Student: The target is a DsrH/TusB family sulfur metabolism protein from unclassified Psychrosphaera: MTTTNSLHILFTSDQWNNVKQLLSSGDKVVFTQDAVYRLPTIKPIDNISFFARELDCSARHIRENEHFEMINDLQWVEFCESANNILSW

The starting binder is a nanobody, numbered sequentially along its chain: QVQLVESGGGLVQAGGSLRLSCGASGTFFRILIIGWYRQASGKQRELVASISDTGSTLYADSVKGRFTISRDNAKNTVYLQMNSLKPEDTAVYYCKALVTIGRSAQLYWGQGTQVTVSS

This is the structural model for those sequences.
């Protein structure tokens, strides 16, 4: 994993348009809490990886689709511990 | 602003135990991940254990089965129970937290607490 890419953590659904404008190739976006409500309408962006916390999706009845990967709590911890540049929304 | 304060370090014989504590304080913050790193003299800082906001844990292979991380959300405190200590566990142990304040996610480090395991 390169240390030059940013991890963007979204907590609310209303910030996606702002985050979208700031993404660079190789960035990762993790949708958490109410932000997961954005996932049914999300469209792929080249060289950007989309993730969602499984627990938040389950609690809000958000189904998987091909545009993002659900991550469990262990993966969540690993994402946060390995990131050198983190932005929250 | 968030401040992390470690305690519980000291000198212990091999095979012994110590319990480290890390208290977090500040205004309007939420801890997403909190845990422990250690740095032996002349070496790079390494992850020891961390615990997420939902209670999931991650341990370094070298401490699995010997160390246990836990948290007390009411006190904003994380604990590291270190059993069956070995001389190679000697290090400064640092508390680290990923914390949100408003829209910012920031990493905070404590000042460190020395653990010395004599053979």
């Amino acid at each position: 994993m390169t240390t030059t890419n940013s991890l963007h953590i979204l907590f609310t659904s209303d910030q996606w348009n702002n985050v979208k404008q700031l993404l660079s190739s190789g960035d990762k976006v993790v949708f958490t809490q109410d932000a997961v409500y954005r996932l049914p309408t999300i469209k792929p962006i080249d060289n950007i990886s989309f993730f969602a916390r499984e627990l938040d999706c389950s609690a809000r009845h958000i189904r998987e689709n091909e545009h993002f990967e659900m991550i469990n709590d262990l993966q969540w911890v690993e994402f946060c511990e390995s990131a050198n540049n983190i932005l929250s929304w | 602003q968030v401040q992390l304060v470690e305690s519980g370090g000291g000198l212990v014989q091999a095979g012994g135990s110590l319990r480290l504590s890390c208290g977090a304080s500040g205004t309007f913050f939420r801890i997403l991940i909190i845990g422990w790193y250690r740095q032996a003299s002349g070496k790079q800082r390494e992850l020891v254990a961390s615990i997420s906001d939902t209670g999931s844990t991650l341990y370094a292979d070298s401490v699995k089965g010997r160390f246990t991380i836990s948290r007390d959300n009411a006190k904003n405190t994380v604990y590291l129970q270190m059993n069956s200590l070995k001389p190679e566990d000697t290090a400064v142990y640092y508390c680290k937290a990923l914390v949100t304040i408003g829209r910012s996610a920031q990493l905070y480090w404590g000042q460190g607490t020395q653990v010395t395991v004599s053979s």

How does it sit?

Tutor: Binder Ile33, Leu58 and Leu98 cover a helical target patch of Trp76, Val77 and Cys80. Binder Tyr37 and Lys96 engage target Glu81, binder Asp53 pairs with target Arg53, and CDR3 makes backbone hydrogen bonds to target Ser88. All structures and binding effects here come from computation, not measurement. Each trial is compared with the template, the best design so far.

Student: What does p.Ile33Arg/p.Leu58Tyr do? Ile33 in CDR1 touches target Trp76, Val77 and Cys80, and Leu58 in CDR2 touches Val77.

Tutor: The modelled interface deteriorates, and no reliable pose emerges. Bulkier, more polar groups may suit this hydrophobic patch poorly, though neither replacement can be blamed individually.

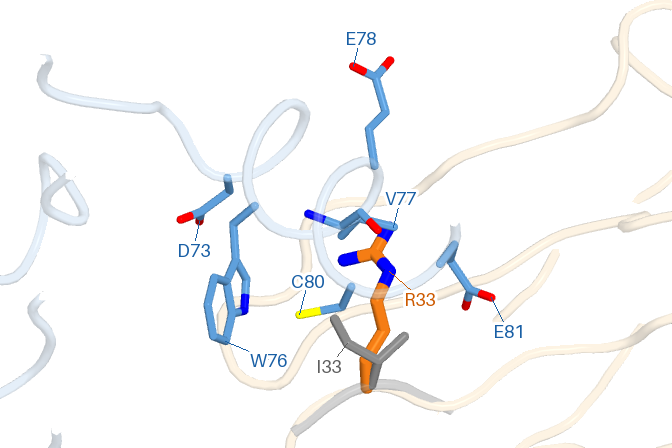
Overlay of p.Ile33Arg near target Trp76, Val77 and Cys80, with the old side chain gray, the new orange and the target blue. Throughout, dashed lines are the polar contacts of just the one model drawn; only those that persist from model to model count as bonds in the text.

Student: And smaller residues over the same patch, p.Ile33Val/p.Leu58Ala?

Tutor: Predicted affinity is lower, again with uncertain placement. Shorter side chains probably leave gaps, so hydrophobic character alone seems insufficient.

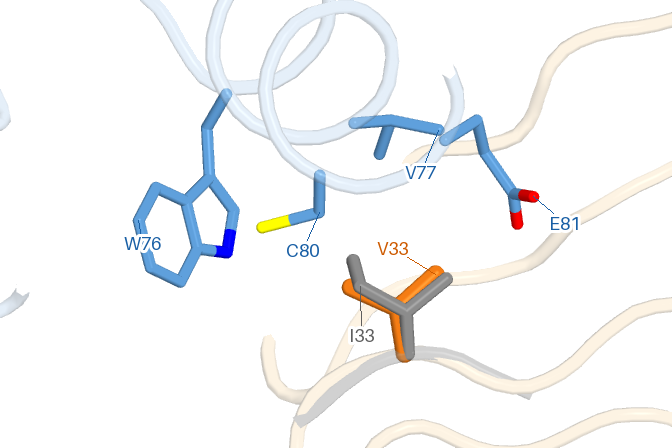
Overlay of p.Ile33Val near target Trp76, Val77 and Cys80.

Student: Ser104 in CDR3 makes a backbone hydrogen bond to target Ser88. What about p.Ser104Asp?

Tutor: Predicted binding is about the same. Asp104 only grazes Ser88, while binder Arg103 gains a salt bridge to target Asp14, which may compensate.

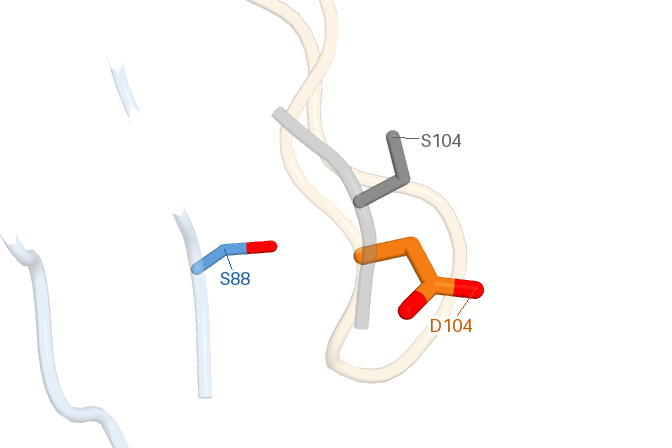
The p.Ser104Asp site with target Ser88.

Student: How does p.Ser56Gly/p.Leu98Phe fare? Ser56 in CDR2 rests against target Asp73, and Leu98 in CDR3 against Cys80.

Tutor: There is no clear predicted change. Gly56 merely brushes target Asp73 and Val77, and Phe98 lies against target Ile86. The two effects could cancel, or both be small.

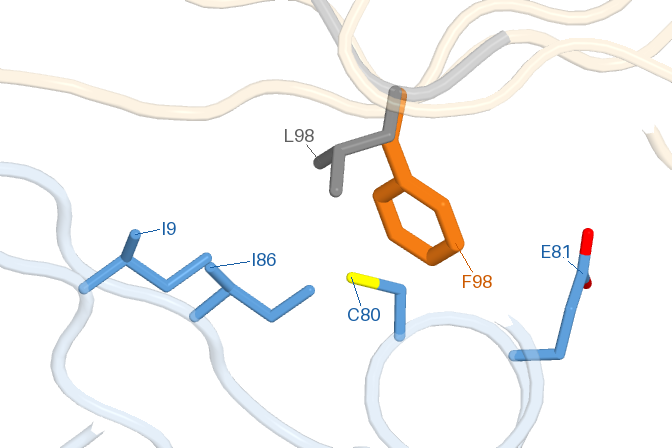
The p.Leu98Phe site with target Ile9, Cys80 and Ile86.

Student: Binder Arg103 also hydrogen-bonds to target Ser88 through the backbone. What happens with p.Arg103Leu?

Tutor: The modelled interface holds level. Leucine keeps that bond and contacts target Phe11 and Trp89. A backbone bond needs no particular side chain, which may explain the tolerance.

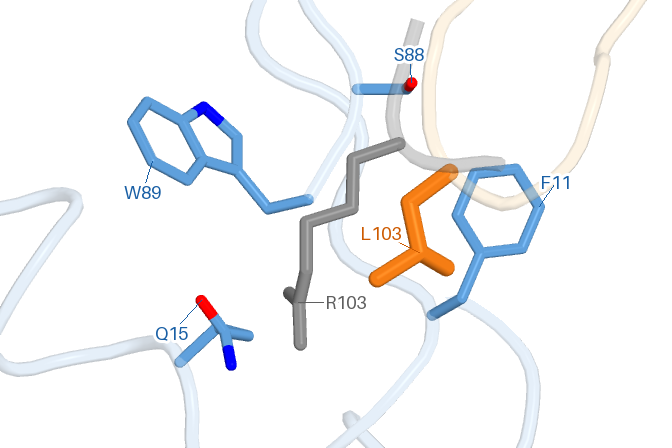
The p.Arg103Leu site with target Phe11, Ser88 and Trp89.

Student: Next is p.Ser50Asn/p.Thr100Ile. Ser50 in CDR2 skims target Val77 and Glu81, and Thr100 in CDR3 lies against Phe11.

Tutor: It is expected to be a weaker binder, with no dependable pose. Asparagine might crowd the helix, or isoleucine might fit badly near Phe11. The pair leaves the cause open.

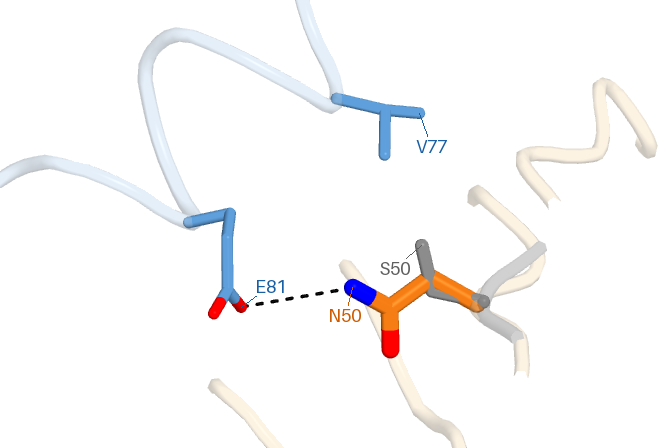
The p.Ser50Asn site with target Val77 and Glu81.

Student: What about p.Leu98Phe alone, replacing the leucine against target Cys80?

Tutor: Predicted affinity is essentially unchanged. The ring reaches target Ile9 and Ile86 as well as Cys80. There seems to be room for a larger hydrophobe, but extra contact brings no evident benefit.

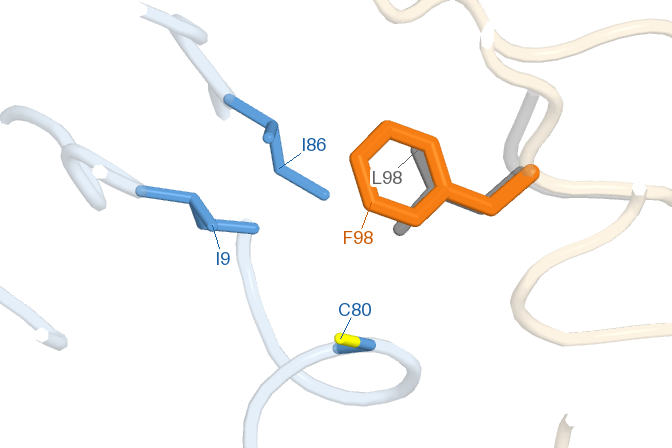
The p.Leu98Phe site with target Ile9, Cys80 and Ile86.

Student: And p.Leu58Pro, where leucine covers target Val77?

Tutor: That is a predicted loss, and the binder's position becomes uncertain. Proline lacks leucine's reach and a backbone NH, so it may both uncover Val77 and disturb the binder's strand.

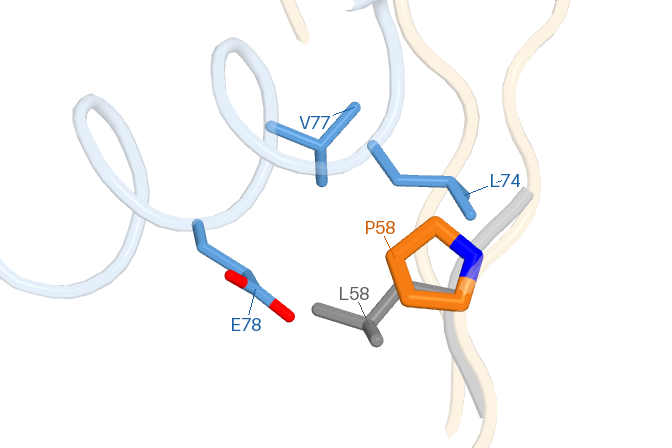
Overlay of p.Leu58Pro near target Leu74, Val77 and Glu78.

Student: Arg30 in CDR1 lightly touches target Phe11 and Gln33. What does p.Arg30Tyr bring?

Tutor: It is predicted to bind about as well. Tyrosine finds no lasting target contact, suggesting that this position is peripheral.

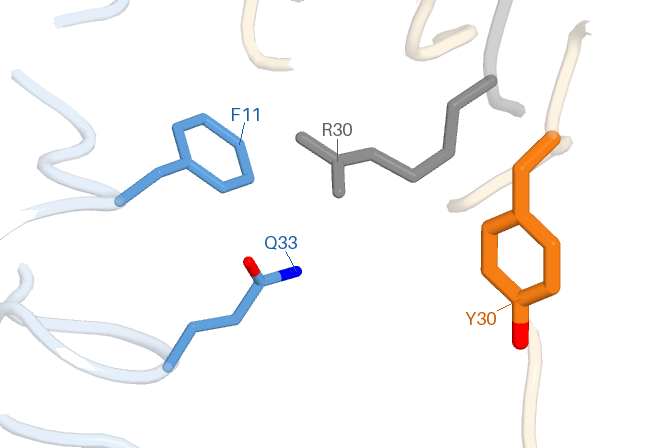
The p.Arg30Tyr site with target Phe11 and Gln33.

Student: What if p.Ile33His replaces the isoleucine on target Trp76, Val77 and Cys80?

Tutor: The variant is predicted to bind worse and has no trustworthy pose. Here the effect belongs to position 33 alone. A flat, polar ring probably matches this surface less well than isoleucine's branched hydrocarbon.

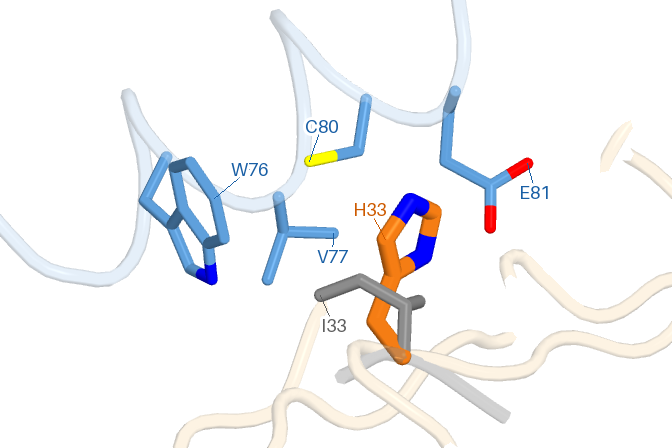
The p.Ile33His site with target Trp76, Val77 and Cys80.

Student: Back at the contact with target Val77, how does p.Leu58Thr do?

Tutor: Predicted affinity is lower, and the docking is unreliable. Threonine is shorter and carries a hydroxyl, so it likely covers the valine poorly.

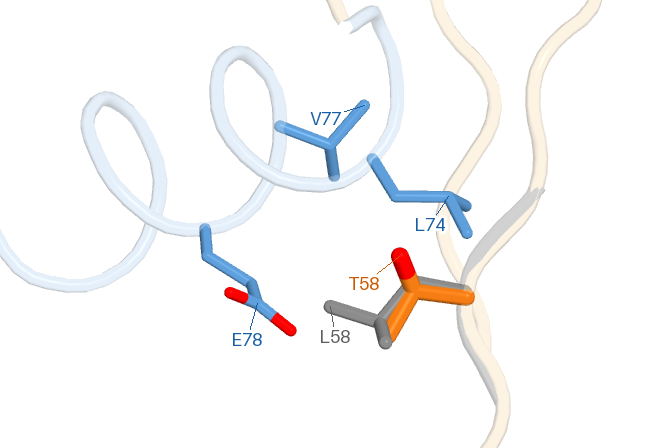
Overlay of p.Leu58Thr near target Leu74, Val77 and Glu78.

Student: Thr54 in CDR2 touches target Leu55 and hydrogen-bonds to Asp73. What about p.Thr54Ile?

Tutor: The result is neither a predicted gain nor a loss. Isoleucine gives up the bond and only brushes Leu55, so that bond appears dispensable, perhaps because water can satisfy Asp73 instead.

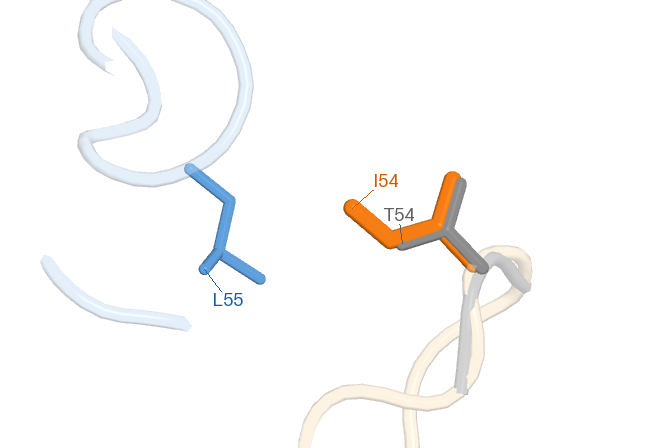
Overlay of p.Thr54Ile near target Leu55.

Student: And p.Leu58His, in place of the leucine against target Val77?

Tutor: The modelled interface deteriorates, leaving no convincing pose. Every replacement here has been part of a predicted loss, which suggests that leucine's shape and nonpolar surface both matter.

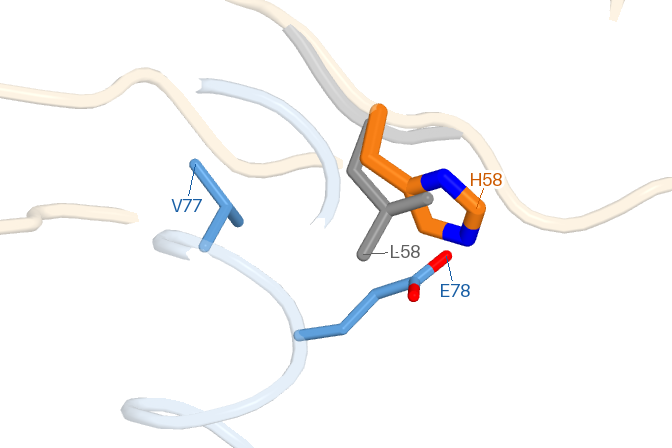
Overlay of p.Leu58His near target Val77 and Glu78.

Student: What does p.Ser56Ala do, where serine rests against target Asp73?

Tutor: The modelled interface improves, and this becomes the template. Alanine touches the same Asp73, so the contacts do not explain why. Possibly it keeps the fit while sparing the cost of burying a hydroxyl.

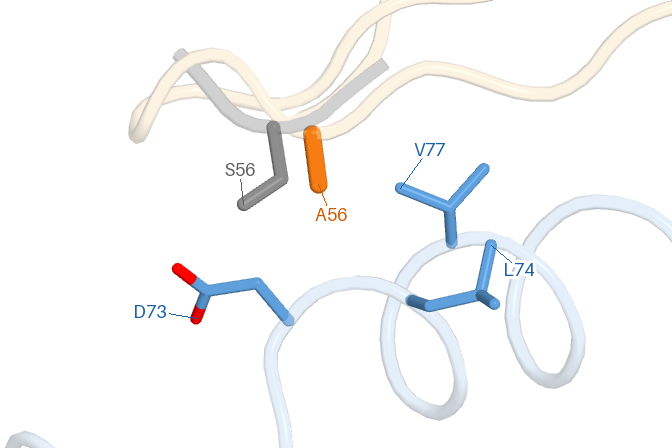
The p.Ser56Ala site with target Asp73, Leu74 and Val77.

Student: With Ala56 in place, what about p.Arg30Lys/p.Thr100Gln? Arg30 grazes target Gln33, and Thr100 lies against Phe11.

Tutor: That gives a large predicted gain, and both are carried into the template. Lys30 still only grazes target Gln33, while Gln100 keeps the Phe11 contact and hydrogen-bonds to Gln33. Elsewhere, binder Leu47 meets target Glu81, binder Ala105 meets Phe11, and binder Arg103 makes a backbone hydrogen bond to target Gln15. Glutamine's longer polar arm may help seat CDR3, but neither replacement is tested alone.

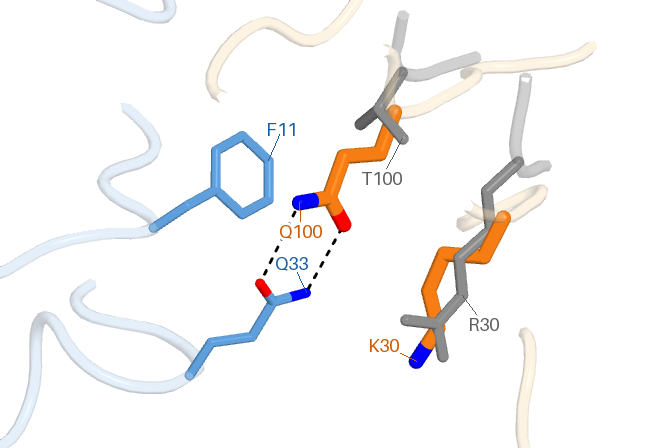
The p.Arg30Lys/p.Thr100Gln sites with target Phe11 and Gln33.

Student: Binder Ser104 now only skims target Phe11 and Ser88. How does p.Ser104Val fare?

Tutor: Predicted affinity stays level. Valine skims the same residues, so this side chain probably contributes little.

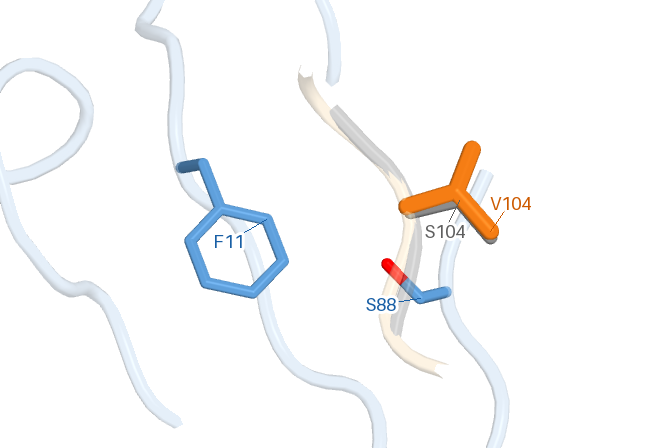
The p.Ser104Val site with target Phe11 and Ser88.

Student: Leu32 in CDR1 nestles against target Phe11 and Trp76. What about p.Leu32Met?

Tutor: It is expected to bind similarly. Methionine keeps both contacts, and binder Ser104 settles against target Ser88. These aromatic rings seem to accept either hydrophobic chain.

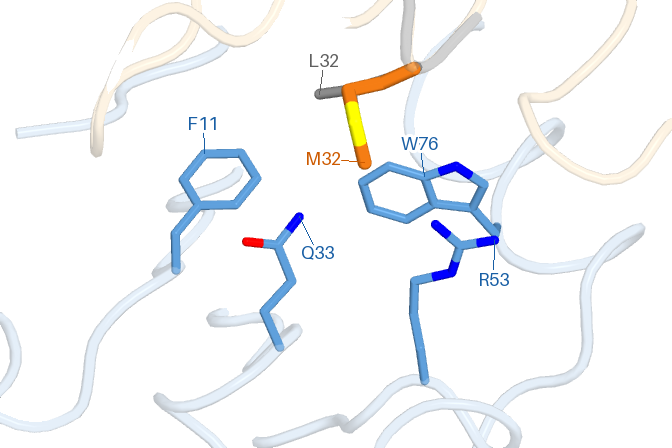
The p.Leu32Met site with target Phe11 and Trp76.

Student: And p.Ile33Val/p.Arg103Gly? Ile33 touches target Trp76, Val77, Cys80 and Glu81. Arg103 lies along target Thr12 and Gln15, with a salt bridge to Asp14 and the backbone bond to Gln15.

Tutor: This is expected to be a weaker binder. Val33 touches target Asp73, Trp76 and Val77 but loses Cys80 and Glu81. Gly103 loses arginine's contacts and just brushes target Phe11 and Ser88. Reduced helix coverage, a looser CDR3 or both could be responsible.

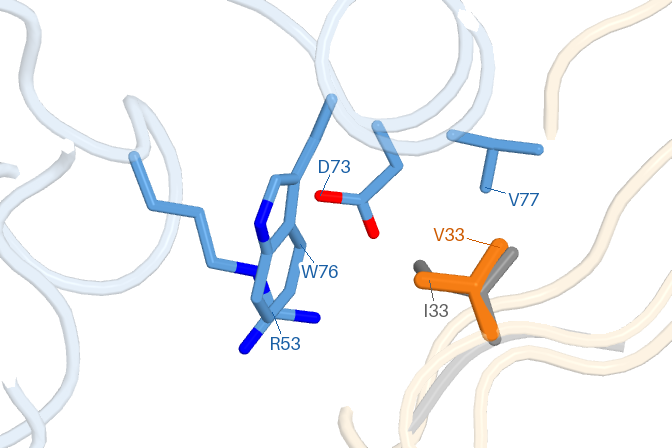
Overlay of p.Ile33Val near target Asp73, Trp76 and Val77.

Student: Which design is best overall?

Tutor: The one carrying p.Arg30Lys/p.Ser56Ala/p.Thr100Gln. It is predicted to bind far better than the start, with a confidently modelled interface: QVQLVESGGGLVQAGGSLRLSCGASGTFFKILIIGWYRQASGKQRELVASISDTGATLYADSVKGRFTISRDNAKNTVYLQMNSLKPEDTAVYYCKALVQIGRSAQLYWGQGTQVTVSS

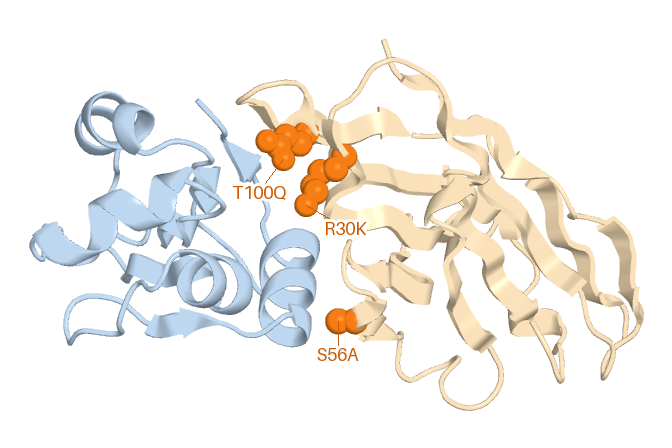
The final complex, with the target pale blue, the binder pale orange and side chains differing from the start as orange spheres.

Student: What does this target want from a binder?

Tutor: The predictions favor well-fitted aliphatic side chains over its Trp76, Val77 and Cys80 patch, specifically binder Ile33 and Leu58. Binder positions 32 and 98 accommodate other hydrophobes, while positions 30, 54 and 104 are tolerant.

Around that core, the best model has binder Tyr37, Ser50 and Lys96 bonding to target Glu81, and binder Asp53 pairing with target Arg53, though no trial isolates those bonds. The predictions also favor a small alanine at binder position 56 against target Asp73, and Gln100, introduced with Lys30, bridging target Phe11 and Gln33. Binder Arg103 reaches target Asp14 and Gln15, although leucine is tolerated there in the starting design.

The predictions disfavor asparagine at binder position 50 combined with isoleucine at 100, valine at 33 combined with glycine at 103, and, most consistently, designs with shorter, polar or ring-shaped residues in place of Ile33 or Leu58.